# Changing a nanobody against a Bacteroidales clan AA aspartic protease

The target is a clan AA aspartic protease from a Bacteroidales bacterium, or possibly one domain of it.

Target sequence: MEVIIPIEIVQLEDEHNLHPIVDAKLNGEPIRLVVDTGASHTCIDRKNVKSLIKKNPEDVTNDVVMGIGSRSMKNTILTIKEISIGDLIINDYPVVALKITHINKALKLLGLHAINGLLGSDILFKYNAIIDYKNRCLTFNI

Starting nanobody, numbered sequentially along the chain: DVQLQESGGGLVQAGGSLRLSCAASGSIDRFRFVGWWRQAPGKEREFVARIDSDGSINLADSVKGRFTISIDSAENTLALQMNRLKPEDTAVYYCFAFEIKAYWGQGTQVTVSS

Here is the predicted structure of the unmutated complex.
Amino acid sequence: MEVIIPIEIVQLEDEHNLHPIVDAKLNGEPIRLVVDTGASHTCIDRKNVKSLIKKNPEDVTNDVVMGIGSRSMKNTILTIKEISIGDLIINDYPVVALKITHINKALKLLGLHAINGLLGSDILFKYNAIIDYKNRCLTFNI
Amino acid sequence: DVQLQESGGGLVQAGGSLRLSCAASGSIDRFRFVGWWRQAPGKEREFVARIDSDGSINLADSVKGRFTISIDSAENTLALQMNRLKPEDTAVYYCFAFEIKAYWGQGTQVTVSS
Repeated sequence: MEVIIPIEIVQLEDEHNLHPIVDAKLNGEPIRLVVDTGASHTCIDRKNVKSLIKKNPEDVTNDVVMGIGSRSMKNTILTIKEISIGDLIINDYPVVALKITHINKALKLLGLHAINGLLGSDILFKYNAIIDYKNRCLTFNI
Repeated sequence: DVQLQESGGGLVQAGGSLRLSCAASGSIDRFRFVGWWRQAPGKEREFVARIDSDGSINLADSVKGRFTISIDSAENTLALQMNRLKPEDTAVYYCFAFEIKAYWGQGTQVTVSS
């Protein structure tokens, strides 16, 4: 089954680096994710995680802090009850909580809406993603 | 849930114009994206044009300057005005909407004769 999600393409900073952004939902709450093939794990902004815990504590489990080898940064891993990206529904999925305040400050200066996280290679590879700049969409094959 | 119905397709000579319409069963203003895709025989479906919920318009490079996309909120319809048509514009044209997931119309045939 093919899942098609329109992408919004945003140029960040002064570079010609175009960043595809998709709409998704985290436990039913709307979020915006940058499609990032350079991210090994899908990451969610810590603000969104805190909001989810406050609203429905049962929808977020397993707060794990771990050190990652070649990266000396400690990360909190949380299991999210439901992530939806179009017709793609992912249940009980581990994500990394990440602070992205500086990125959102830059987006605000450009008059752009904030992002809430990164859609990483873990999900992109697992669901056979195609990033299609010509057709302005992300597709999954499931 | 959401039903999309295209109309206005047909046969037109190269250089001519055609206007497609798409009627939606729900309010067309509420979709995050509304637009048009097309599929020529033996080719993959390709993006043509869309309107984002903030009013931003995106057009495929192949149709820029020739096609115009618009919403008529009073009629609850999405329109595609196609001018200076070329034989390569021959395809089935699909109305497309996205809010939670993708919704597709049944398609309307556009044939451009040389």

All structures and outcomes here are computed rather than measured, so real binding may differ.

## Trial 1: Arg32Phe

Incorporating Arg32Phe is predicted to reduce affinity sharply. The binder's Arg32, in CDR1, forms salt bridges with the target's Glu8 and Asp23 and rests against Asp23. Phenylalanine has no charge to offer this acidic pair, which probably explains why the variant cannot be reliably placed on the target. The starting design remains the incumbent.

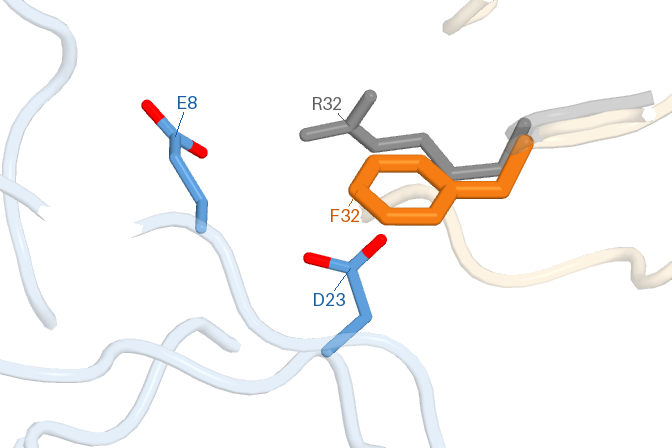
Arg32Phe overlaid on the incumbent's pose, with the old side chain gray, the new one orange, and target Glu8 and Asp23 blue. Only one of the repeated predictions is pictured each time, with dashes for its possible hydrogen bonds; the description keeps to bonds found in a majority of the models.

## Trial 2: Phe33Met, Phe98Ala and Ile100Tyr

If Phe33Met, Phe98Ala and Ile100Tyr are introduced, binding is expected to weaken. In CDR1, Met33 still lies against target Pro6. In CDR3, Phe98 covers target Ile5, Pro6 and Gly86, whereas alanine reaches only Pro6.

Ile100 just grazes target Lys25 and Gly86, while Tyr100 leans on Lys25 and makes a backbone-to-backbone hydrogen bond with Gly86. Elsewhere, binder Lys101 leaves target Asp87, and binder Lys64 no longer sits near the similarly charged target Arg136. Losing the ring at 98 may outweigh the gains, but no change is isolated, and none is kept.

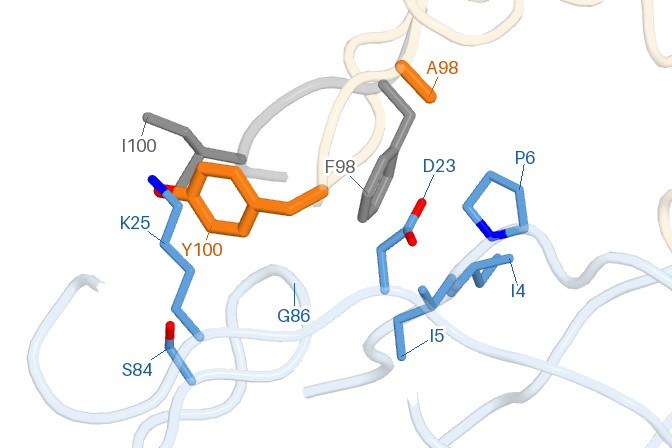
Ile100Tyr and Phe98Ala among target residues including Ile5, Pro6, Lys25 and Gly86.

## Trial 3: Phe96Leu, Phe98Leu and Ile100Pro

What is modeled here is Phe96Leu with Phe98Leu and Ile100Pro, and the combination appears to impair binding severely. Both CDR3 phenylalanines sit against target Pro6 in the incumbent, while the variant yields no convincing complex. Leucines may cover that patch less well than flat rings, or proline may distort the loop. The incumbent stays.

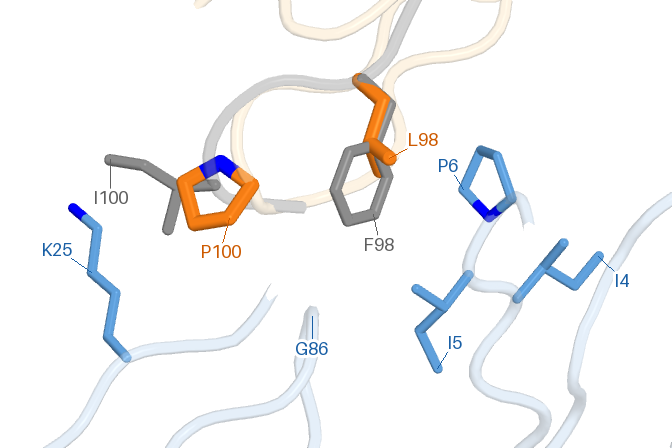
Phe98Leu and Ile100Pro overlaid on the incumbent's pose, near target Ile5, Pro6, Lys25 and Gly86.

## Trial 4: Glu99Asp

Glu99Asp makes predicted binding essentially no different. Neither acid at this CDR3 position has a lasting contact with the target, so shortening the side chain while keeping its charge plausibly costs little. The incumbent keeps Glu99.

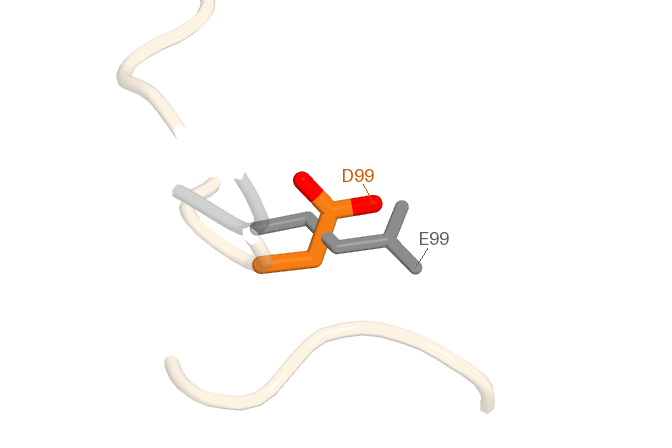
Glu99Asp, with no target residue close enough to draw.

## Trial 5: Ile100Asn

Benchmarked against the incumbent, the Ile100Asn variant ranks higher for predicted binding. Where isoleucine only brushes target Lys25 and Gly86, asparagine settles against Lys25 and hydrogen-bonds to it. An amide can accept a hydrogen bond from lysine, which a hydrocarbon side chain cannot, so it probably suits this polar spot better. This variant becomes the incumbent.

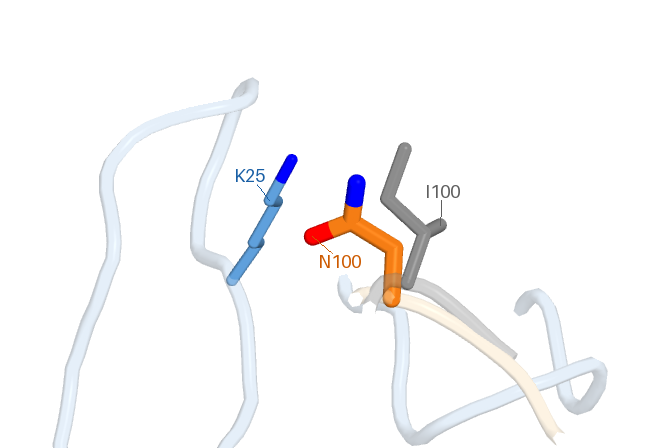
Ile100Asn beside target Lys25.

## Trial 6: Arg32His, Phe98Pro and Lys101Tyr

Should Arg32His, Phe98Pro and Lys101Tyr be adopted, the target is expected to be held far more weakly. No dependable binding geometry emerges, so only the old contacts offer clues. Histidine is shorter than arginine and mostly neutral, a poor partner for target Glu8 and Asp23. Proline removes the aromatic ring over target Ile5 and Pro6, and tyrosine replaces a lysine lying against target Gly86 and Asp87. Any of these could contribute, and all are dropped.

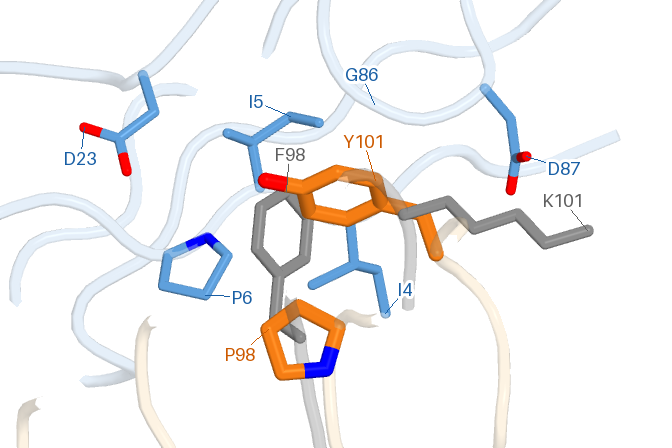
Lys101Tyr and Phe98Pro overlaid on the incumbent's pose, near target Ile5, Pro6, Gly86 and Asp87.

## Trial 7: Val34Ile, Asn58Thr and Asn100Ile

Incorporating Val34Ile, Asn58Thr and Asn100Ile is predicted to reduce affinity greatly. Val34 in CDR1 has no consistent target contact, and Asn58 in CDR2 only skims target Arg136. Reverting position 100 removes the amide that bonds to target Lys25. The variant's placement is uncertain, and the old contacts do not explain so large a loss. The incumbent is unchanged.

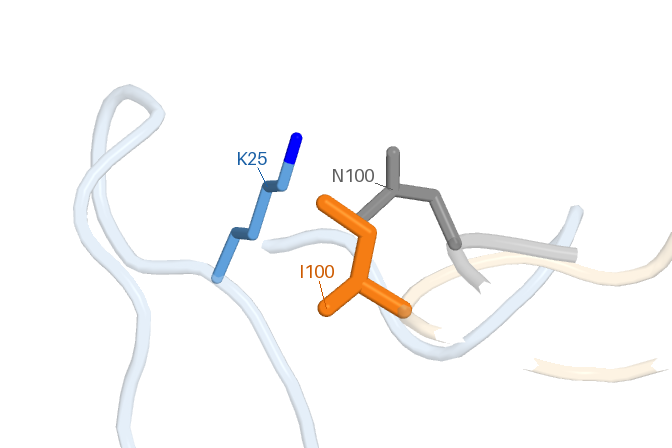
Asn100Ile beside target Lys25.

## Trial 8: Phe98Met

If Phe98Met is introduced, binding is expected to weaken drastically. Phe98 lies across target Ile5, Pro6 and Gly86, and with methionine there the binder finds no trustworthy fit. Methionine is hydrophobic but slim and flexible, which suggests that a broad, rigid face matters here. The smaller alanine accompanies a milder loss in trial 2, perhaps because the other changes there compensate. Phe98 stays.

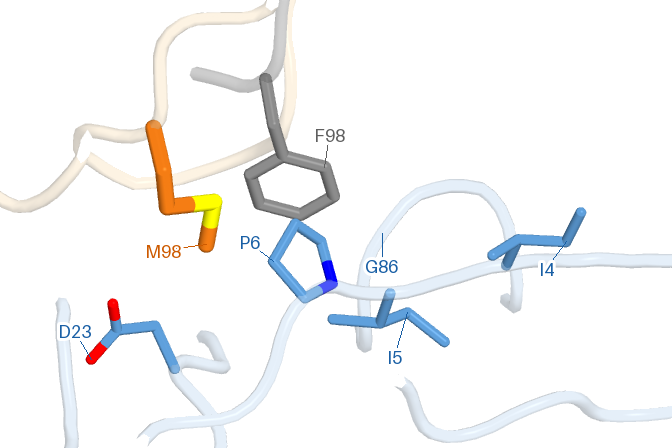
Phe98Met with target Ile4, Ile5, Pro6, Asp23 and Gly86.

## Trial 9: Asn58Thr, Glu99Asp and Asn100Ile

The modeled changes are Asn58Thr, Glu99Asp and Asn100Ile, and together they appear to impair binding. Thr58 makes fuller contact with target Arg136 than asparagine does, and Asp99 stays out of the interface. Ile100 touches target Lys25 without the hydrogen bond.

Binder Leu59 also loses its backbone hydrogen bond to target Arg136, and binder Lys101 comes off target Gly86. The missing hydrogen bonds are a plausible cause, in line with trial 5, though the changes cannot be separated. None is carried forward.

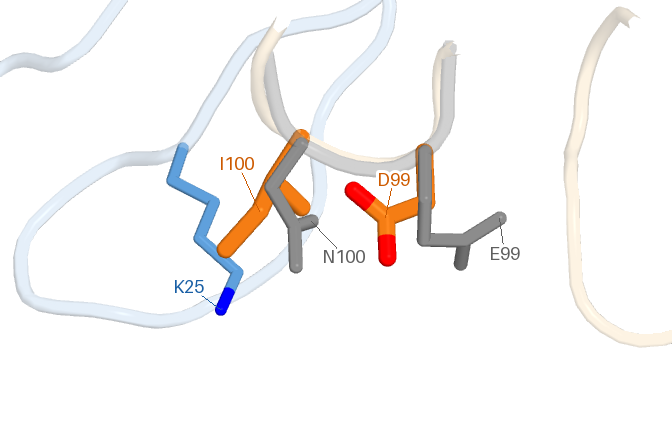
Asn100Ile and Glu99Asp, shown with target Lys25.

## Trial 10: Val34Ile, Phe98Trp and Glu99Asp

Val34Ile, Phe98Trp and Glu99Asp together make predicted binding stronger. Trp98 keeps phenylalanine's contacts with target Ile5, Pro6 and Gly86 and extends to Asp23. Positions 34 and 99 have no persistent target contact before or after, while binder Lys101 lets go of target Gly86 and Asp87.

The larger aromatic surface is a reasonable explanation, and Glu99Asp alone is neutral in trial 4. Still, tryptophan is not tested by itself, and Ile34 could act indirectly. All three changes join Asn100 in the new incumbent.

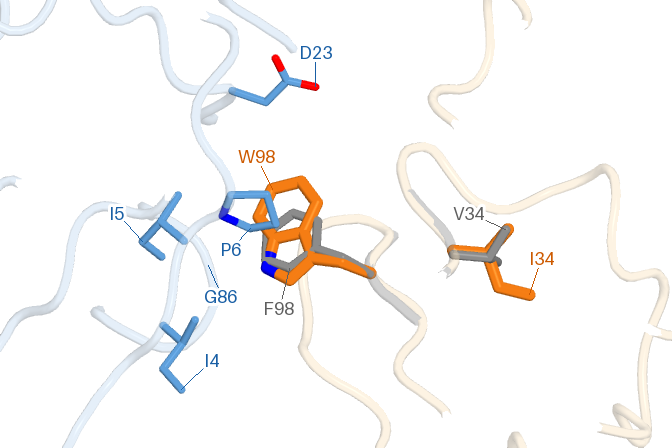
Phe98Trp and Val34Ile with target Ile4, Ile5, Pro6, Asp23 and Gly86.

## Trial 11: Asn100Leu

Compared with the incumbent, the Asn100Leu variant ranks lower for predicted binding. In this background Asn100 rests against target Lys25 without the earlier hydrogen bond. Leucine touches both Lys25 and Asp23 of the target, and the binder's Arg32 ends up near a like charge, the target's own Arg32. A greasy side chain between charged residues is probably a poor trade despite the added contact. Asn100 is retained.

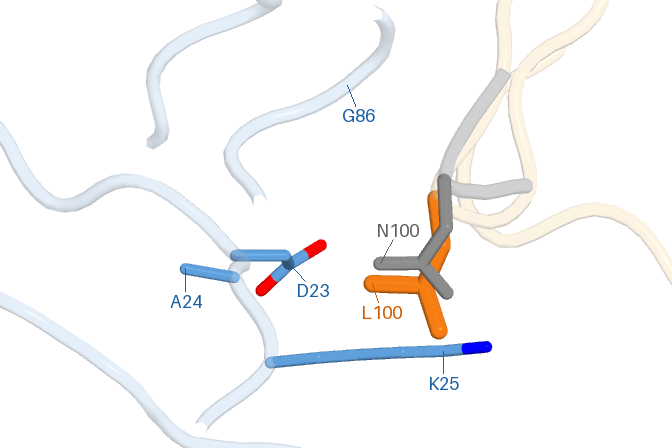
Asn100Leu with target Asp23, Ala24, Lys25 and Gly86.

## Trial 12: Asn58Ser

Should Asn58Ser be adopted, the target is expected to be held about equally tightly. Both small polar residues make only glancing contact with target Arg136, so there seems little to gain or lose. The incumbent keeps Asn58.

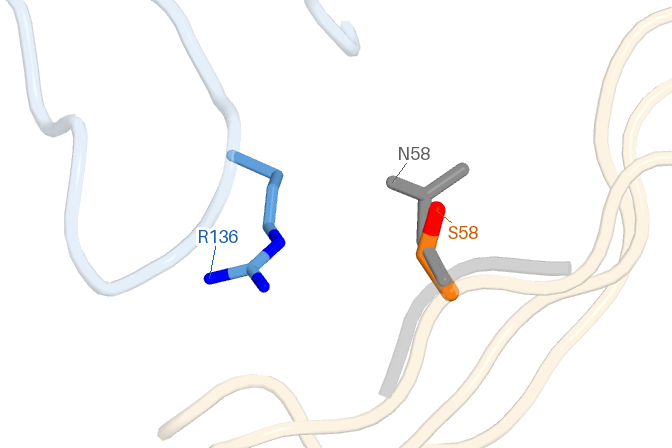
Asn58Ser beside target Arg136.

## Trial 13: Trp98Arg

Incorporating Trp98Arg is predicted to reduce affinity steeply. Tryptophan spans target Ile5, Pro6, Asp23 and Gly86, whereas the arginine variant has no credible bound arrangement. Although target acids lie nearby, a flexible, charged side chain probably cannot replace a ring over the nonpolar Ile5 and Pro6. Trp98 stays.

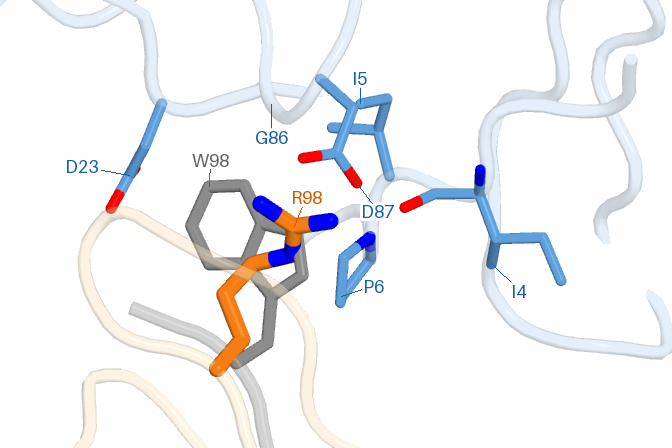
Trp98Arg overlaid on the incumbent's pose, near target Ile5, Pro6, Asp23, Gly86 and Asp87.

## Trial 14: Asn58Ile

If Asn58Ile is introduced, binding is expected to stay about the same. Isoleucine turns a light touch on target Arg136 into firmer packing. Binder Arg45 gains a salt bridge with target Glu2, and binder Ala102 a backbone hydrogen bond to target Asp87, but binder Leu59 loses its backbone bond to Arg136. These shifts may cancel out, and the change is not kept.

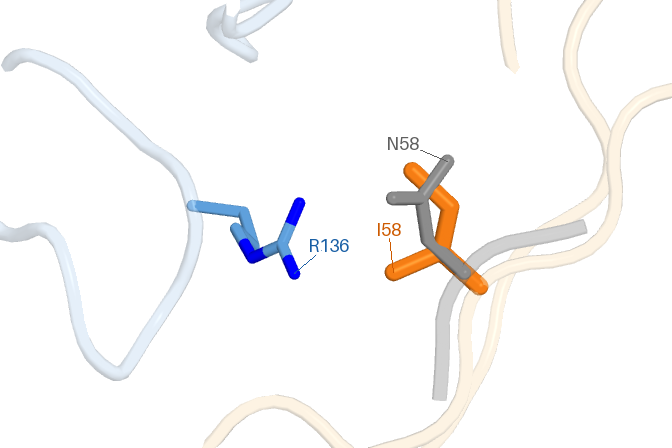
Asn58Ile beside target Arg136.

## Trial 15: Phe33Tyr, Arg50Met and Asn100Leu

Modeled together, Phe33Tyr, Arg50Met and Asn100Leu appear to impair binding severely. The variant cannot be positioned with any certainty. In the incumbent, Arg50 of CDR2 hydrogen-bonds to the backbone of target Ile7 and Arg136, which methionine's side chain cannot reproduce. Tyrosine adds a hydroxyl to the ring against target Pro6, and Leu100 is already unfavorable alone. Each one's share of the loss is unknown, and the incumbent stands.

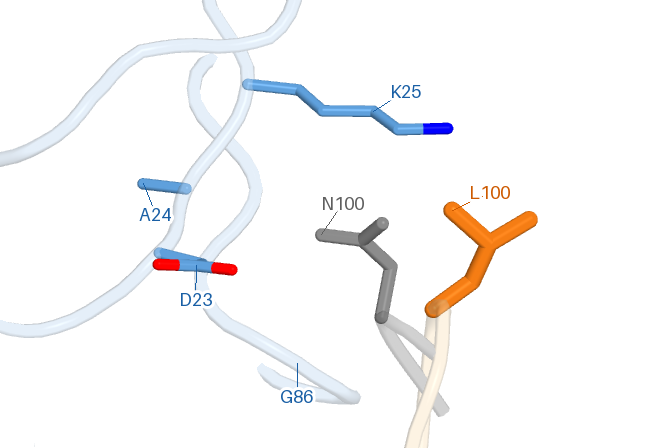
Asn100Leu overlaid on the incumbent's pose, near target Asp23, Ala24, Lys25 and Gly86.

## The resulting design

The best design overall comes from trial 10 and carries Val34Ile, Phe98Trp, Glu99Asp and Ile100Asn. It is predicted to bind far better than the starting nanobody, and its interface is modeled with confidence.

Final sequence: DVQLQESGGGLVQAGGSLRLSCAASGSIDRFRFIGWWRQAPGKEREFVARIDSDGSINLADSVKGRFTISIDSAENTLALQMNRLKPEDTAVYYCFAWDNKAYWGQGTQVTVSS

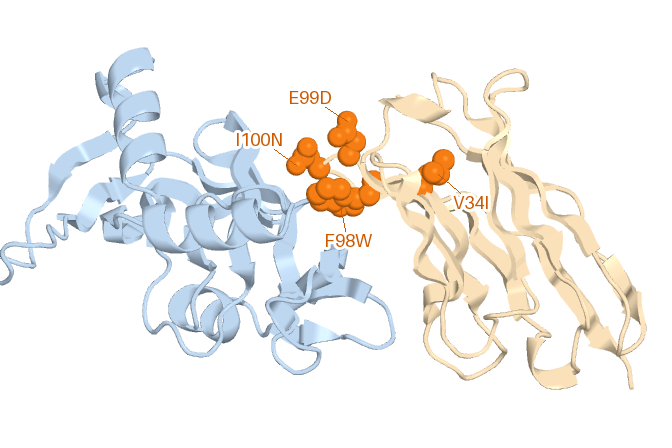
The whole final complex, with the target pale blue, the binder pale orange, and side chains that differ from the start as orange spheres.

## What this target wants from a binder

The predictions favor an aromatic cluster around target Pro6, supplied by binder Phe33, Phe96 and a large ring at 98, where the best design has tryptophan. Beside it, they favor Arg32 paired with target Glu8 and Asp23, and a small polar asparagine at 100 facing target Lys25.

Binder Arg50 bonds to the target's backbone, while binder Trp37, Phe47 and Leu59 engage the target's Asn135 and Arg136 stretch, and binder Trp104 covers target Ile4. These look worth preserving, although, like Phe33 and Phe96, none is tested alone. Binder positions 58 and 99 tolerate the single changes tried.

The predictions argue against removing the charge at 32, putting a nonaromatic residue at 98, or using isoleucine or leucine at 100. Extra contact alone does not ensure better predicted binding, so match each side chain to the chemistry it faces.